The nanobody covers a largely hydrophobic surface of a DUF4348 domain-containing protein from Prolixibacter, where loops lie beside strands bearing aliphatic and aromatic side chains.

Target: MGLLWLGLPGCHTKKEAVNASKTGQEETVTTKSKNKTVEDFDQFYNRFHADSTFQMSRLRFPIEGASVDVDGTEKWTKQNWLIMKTKIYDIDTTQYKVTYHKTPTEFTQHVWLPDTGFSSQIRFELVGKKWYLVYCLDENL

Starting nanobody: QLQLVESGGGLVQAGGSMRLSCAASRNSPILNSGWHRQAPGKQRELVAKITLLFVYYADSVKGRFTISRDNTKNTVYLQMNSLKVEDTAVYYCAAVDGPDGSDYWGQGTQVTVSS

Computed backbone of the complex, before any changes:
């Protein structure tokens, strides 16, 4: 009985000691004025989570990372990709640990539940003038 | 011990809509939540799953069913649209509690789609 309910094994290879409950933007960004040809990350990120067809178009295969569970490790393919629906900003930080970092060309997010095998790490990168998901390590141990 | 209580089942005509609810008895980090169904004489099958970041749907329900979560109510929903007679089944919610890693199941709610 517990089909699909078992967590995936994984390793937590990097621990950032940041519990970003809500503070503001990183100071490392020097804004360029409007560049109408470079896609805005916040608009991309909102659309990415709202439109599954758009999401699929912005997965840059081969995606690095893996889907990891107790049965093993699977590389991401278009066929096994699950649709992302929840933005990192909407996660309840009283229950989960969350970090994220934004630069002009990269956005990383990490969510995990301490003392469990659950961890999810995702990276988006600006490639040319458009944002893509390029890394996803989803651990359910 | 986490308890899951389903509600919202009943009788509906084909082409109609229905929403199922699954309320958790306490506020706990739930790693996976989902709906399974079992029709008479058939094996229980996964219908939809929602994790912290992702959703999944069985091919037979894609485009017709939507799973969602309201964390303020500790409740997971299954919105079922364009219902077909073959959707008739007992629907069970299930969840994995993060801290203890255990599977929990609701009692089931009957959904009957009449032609």
């Amino acid at each position: 009985m517990g089909l699909l309910w078992l967590g995936l094994p994984g390793c937590h290879t990097k621990k950032e000691a940041v519990n970003a409950s809500k503070t503001g933007q990183e100071e490392t960004v020097t804004t360029k004025s409007k560049n109408k040809t470079v896609e805005d990350f916040d608009q991309f990120y909102n659309r990415f989570h709202a439109d599954s067809t758009f999401q699929m178009s912005r997965l840059r295969f081969p995606i690095e990372g893996a889907s990891v569970d107790v049965d093993g490790t699977e590389k991401w393919t278009k066929q096994n990709w699950l649709i992302m629906k929840t933005k990192i900003y909407d996660i309840d930080t009283t229950q989960y640990k969350v970090t994220y970092h934004k630069t002009p060309t990269e956005f990383t997010q990490h969510v995990w539940l301490p003392d469990t095998g659950f961890s999810s790490q995702i990276r988006f990168e600006l490639v040319g003038k458009k944002w893509y998901l390029v890394y996803c390590l989803d651990e359910n141990l | 011990q986490l308890q899951l209580v389903e509600s919202g089942g009943g009788l509906v005509q084909a082409g109609g809509s229905m929403r199922l609810s699954c309320a958790a008895s306490r506020n706990s980090p739930i790693l996976n939540s989902g709906w399974h169904r079992q029709a008479p004489g058939k094996q229980r099958e996964l219908v939809a799953k929602i994790t912290l970041l992702f959703v999944y749907y069985a091919d037979s329900v894609k485009g017709r069913f939507t799973i969602s979560r309201d964390n303020t109510k500790n409740t997971v929903y299954l919105q079922m649209n364009s219902l077909k007679v073959e959707d008739t089944a007992v629907y069970y919610c299930a969840a994995v509690d993060g801290p203890d890693g255990s599977d929990y199941w609701g009692q089931g709610t009957q959904v009957t789609v009449s032609s």

Residues are numbered sequentially along each chain, not by an antibody scheme. At the start, the binder's CDR2 follows the target loop from W81 to T86, while CDR1 lies against target Q95, Y96, L113 and F118. All structures and binding outcomes here are predicted, and none is measured. Each design changes the reference, the best binder so far, and is compared with it.

Problem: What does F54M, in CDR2, do to the starting nanobody?

Solution: It makes a far poorer predicted binder. F54 rests on target W81, L82, I83 and M84. Methionine gives up I83 and reaches target C136 and D138, the pose shifts, and binder N27 loses its hydrogen bond to target Q95. A rigid ring may seat this loop better than a flexible chain.

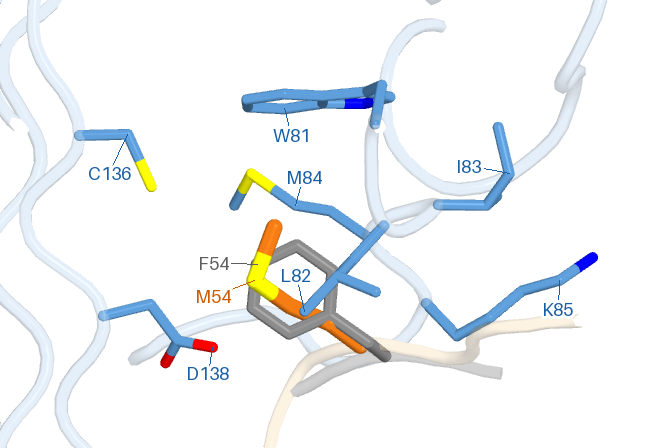
F54M, with the old side chain gray, the new one orange, and target residues including W81 to K85 blue. The close-ups each come from a single predicted structure, whose polar contacts are dashed; some don't hold up in repeat predictions, and the text doesn't count them.

Problem: How does V55F, one position along, fare?

Solution: The calculation strongly disfavors it. V55 pairs its backbone with target I83 and touches both I83 and K85. With phenylalanine, the binder cannot be placed reliably, perhaps because the ring is too bulky to allow that pairing.

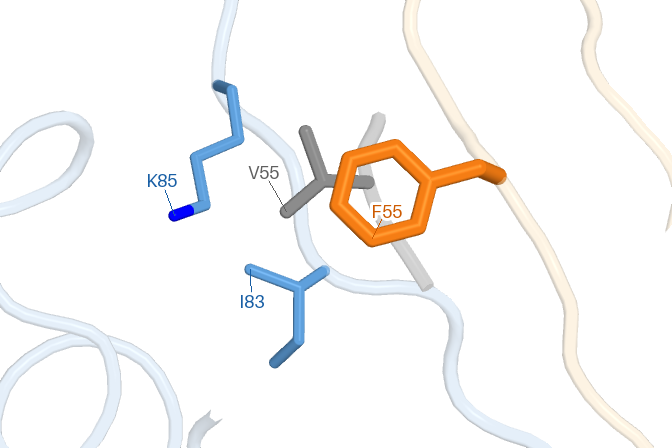
V55F beside target I83 and K85.

Problem: What happens with F54V?

Solution: This design is expected to be a much weaker binder, and no dependable pose emerges. Valine is hydrophobic, but probably too short to span target W81 through M84 as the ring does.

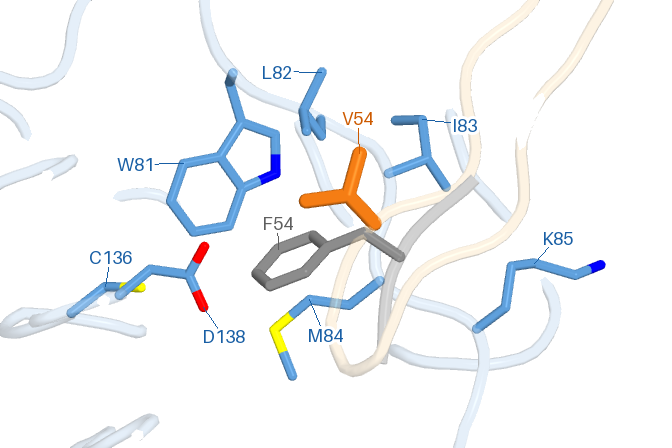
F54V laid onto the reference pose, near target W81 to K85.

Problem: What is the effect of P29I+N32R, both in CDR1?

Solution: The pair gives a better predicted binder and becomes the reference. I29 keeps proline's contacts with target Q95, Y96 and L113. Where N32 touched target W5, the longer R32 lies against target N140 and hydrogen-bonds to it. Binder L31 gains contact with target Y96, although binder N27 loses its bond to Q95. Either change, or both, could account for the gain.

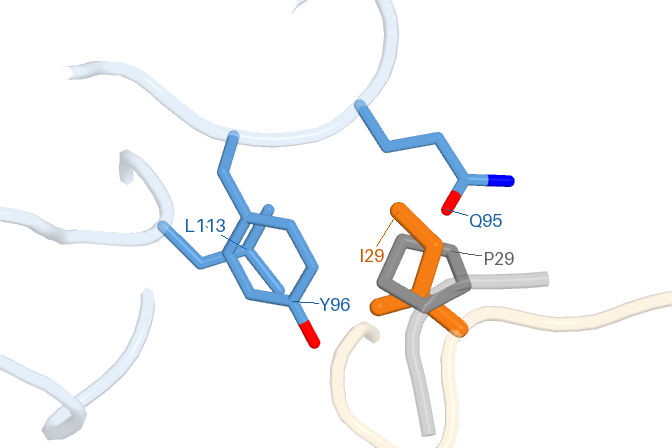
P29I with target Q95, Y96 and L113.

Problem: How does R32Y+L52P, spanning CDR1 and CDR2, compare?

Solution: It is expected to hurt. Y32 loses the bond to target N140 and finds no lasting partner. P52 retains the backbone hydrogen bond to target T86 and contact with Y96 and F118, but lets go of I91 and V111. The pose shifts, and the losses at either position may be responsible.

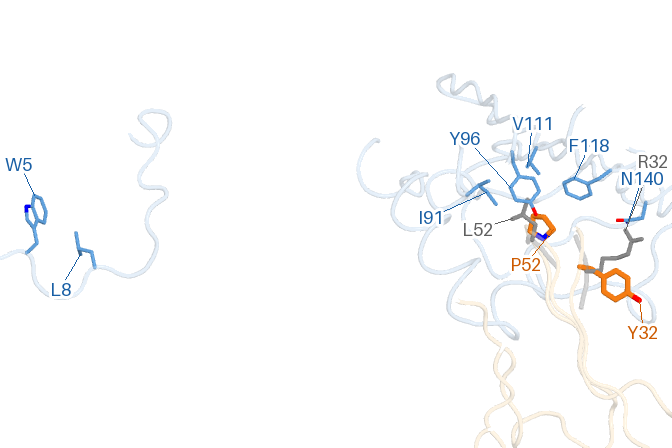
R32Y+L52P with target residues including I91, Y96, V111, F118 and N140.

Problem: What if F54M is combined with a CDR3 change, as F54M+G98A?

Solution: The result is a poorer predicted binder. M54 meets the same target residues as F54, and A98, like glycine, only grazes target L113 and T116. Binder L53 gains target V111 while binder L31 loses target Y96. These contacts explain little, though the earlier result for F54M alone casts suspicion on methionine.

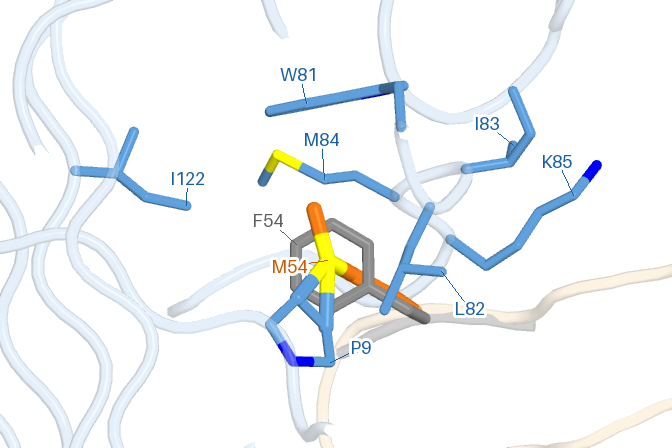
F54M near target W81 to K85 and I122.

Problem: Where does Y56K+G98A stand?

Solution: Predicted binding is about level, and the reference stays. In CDR2, K56 keeps tyrosine's contact with target L82 and adds a hydrogen bond to the backbone of target Q79, while A98 just brushes target L113. Both positions seem to tolerate these changes, unless their effects cancel.

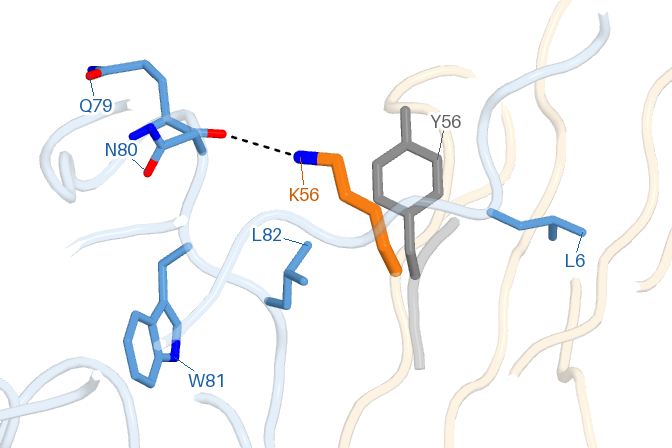
Y56K near target Q79, N80, W81 and L82.

Problem: What does I29A do in CDR1?

Solution: The calculation disfavors it. Alanine holds none of isoleucine's contacts with target Q95, Y96 and L113, presumably for lack of reach. Binder R32 also stops resting against target N140.

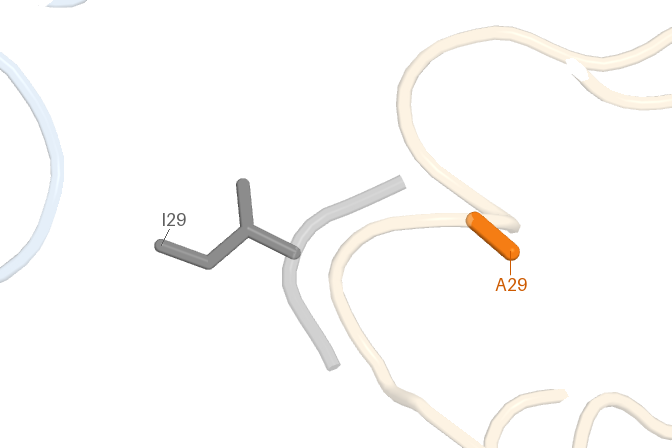
I29A, with the reference binder laid onto the new pose.

Problem: And V55A, in CDR2?

Solution: A far weaker binder is expected. The backbone hydrogen bond with target I83 survives, but the packing against I83 and K85 disappears. This suggests that backbone pairing needs the support of valine's branched side chain.

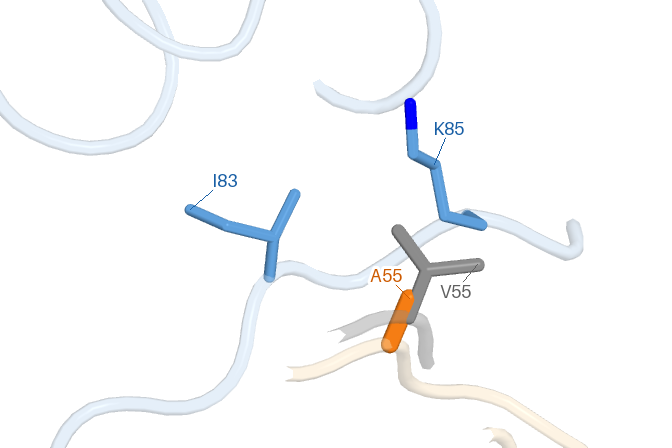
V55A with target I83 and K85.

Problem: What follows from L52V, also in CDR2?

Solution: It is expected to help, and joins P29I+N32R in the reference. V52 keeps the backbone bond to target T86 and the contacts with I91, Y96, V111 and F118, while binder L53 now reaches V111 too. The smaller side chain may fit more comfortably. The extra L53 contact is not a sufficient explanation, since it also appears in designs that do not improve.

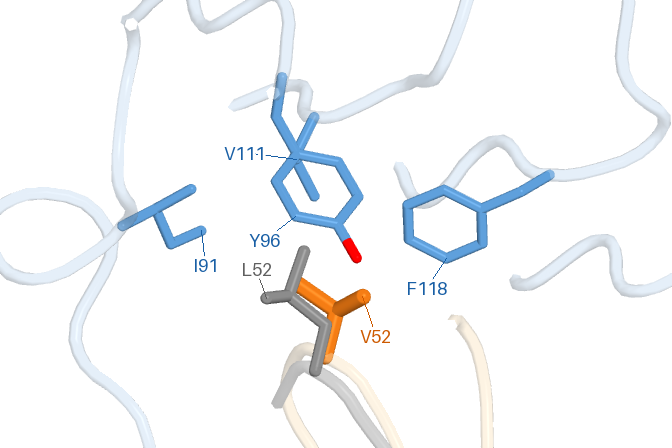
L52V among target I91, Y96, V111 and F118.

Problem: How does this reference respond to F54M+Y56K?

Solution: It becomes a poorer predicted binder. M54 loses target W81, while K56 stays on target L82. Binder V52 loses its bond to target T86 and its contacts with I91 and V111, although binder L53 picks up I91. The disturbance appears to spread along CDR2, with methionine the likelier cause given the earlier designs.

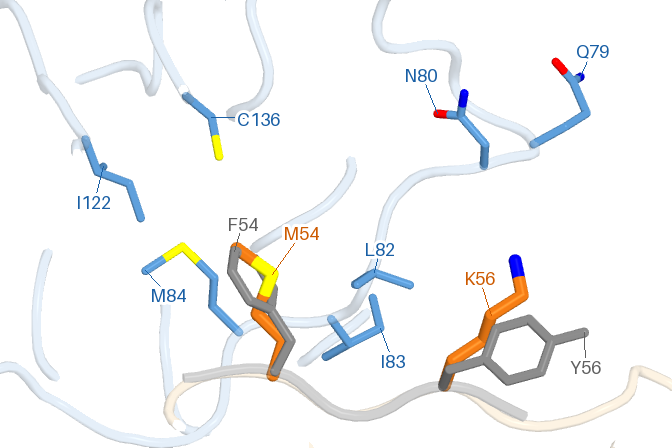
F54M+Y56K near target Q79, N80, L82, I83 and M84.

Problem: What comes of I29Q?

Solution: This change is expected to weaken binding. Glutamine still touches target L113 but leaves Q95 and Y96, and a new contact between binder L53 and target I91 does not compensate. A polar amide probably suits this patch less well than a branched hydrocarbon.

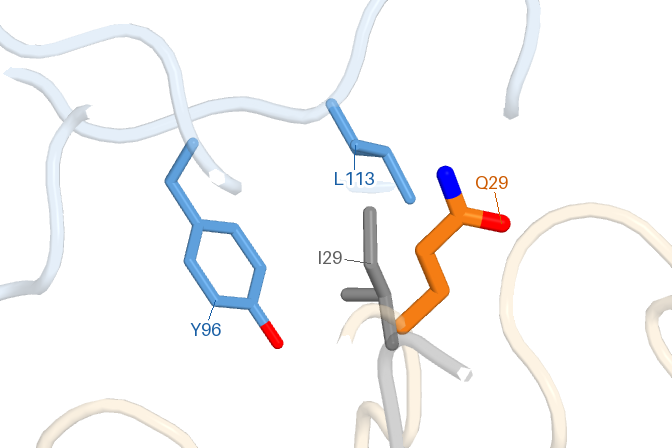
I29Q with target Y96 and L113, the reference binder laid onto the new pose.

Problem: What does the calculation make of I29V+F54D?

Solution: It heavily disfavors the pair and settles on no reliable pose. Aspartate would put a charge against the hydrophobic target stretch from W81 to M84, a plausible cause, though the part played by I29V cannot be separated.

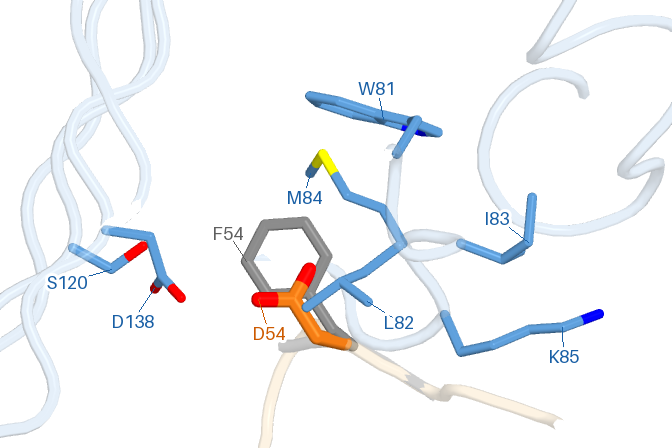
F54D laid onto the reference pose, near target W81 to K85, S120 and D138.

Problem: How does R32T+G98W turn out?

Solution: It is a much poorer predicted binder. T32 abandons target N140 for W5, W98 presses on target L113 and T116, which glycine hardly met, and the pose moves. The lost hydrogen bond, the added bulk or both may be at fault.

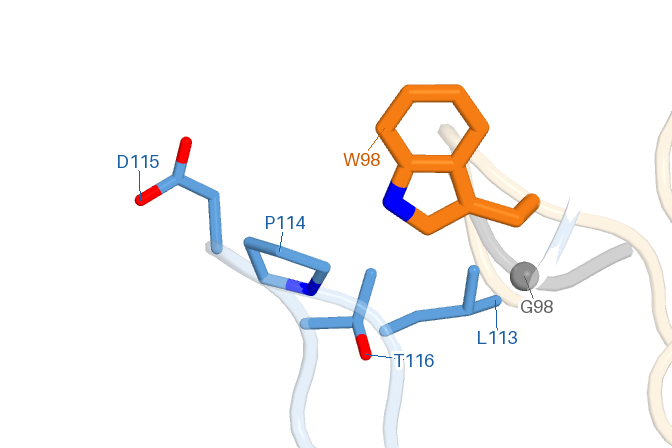
G98W with target L113 to T116, the reference binder laid onto the new pose.

Problem: What about I29S+V55I?

Solution: Together they are expected to hurt. S29 only skims target Q95, Y96 and L113. I55 keeps its backbone bond with target I83 and its contact with K85, but no longer packs against I83. Both sites lose packing, so neither can be singled out.

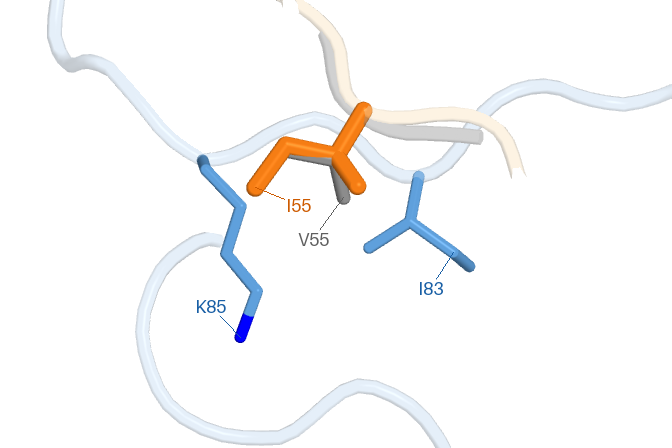
V55I beside target I83 and K85.

The best design overall carries P29I+N32R+L52V. It is a far better predicted binder than the starting nanobody, and its interface is modelled with confidence.

Final nanobody: QLQLVESGGGLVQAGGSMRLSCAASRNSIILRSGWHRQAPGKQRELVAKITVLFVYYADSVKGRFTISRDNTKNTVYLQMNSLKVEDTAVYYCAAVDGPDGSDYWGQGTQVTVSS

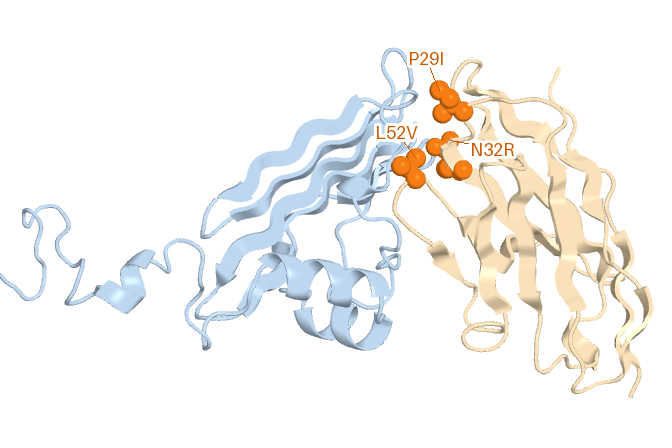
The whole final complex, with the target pale blue, the binder pale orange and the side chains of P29I+N32R+L52V as orange spheres.

Against this target, the predictions favor a CDR2 whose backbone, at binder positions 52, 53 and 55, hydrogen-bonds to the target loop at I83, K85 and T86, backed by well-sized hydrophobic side chains. They prefer valine to leucine at 52, facing target I91, Y96, V111 and F118, along with phenylalanine at 54 and valine at 55. In CDR1 they favor the combination of isoleucine at 29, against target Q95, Y96 and L113, and arginine at 32, reaching target N140. Binder positions 56 and 98 appear to accept lysine and alanine together, without gain.

The calculation argues against small or polar residues at binder position 29, against methionine, valine or aspartate in place of the ring at 54, and against a much smaller or larger side chain at 55. Proline at 52, tryptophan at 98 and replacements for R32 also look unfavorable, though each is seen only alongside another change.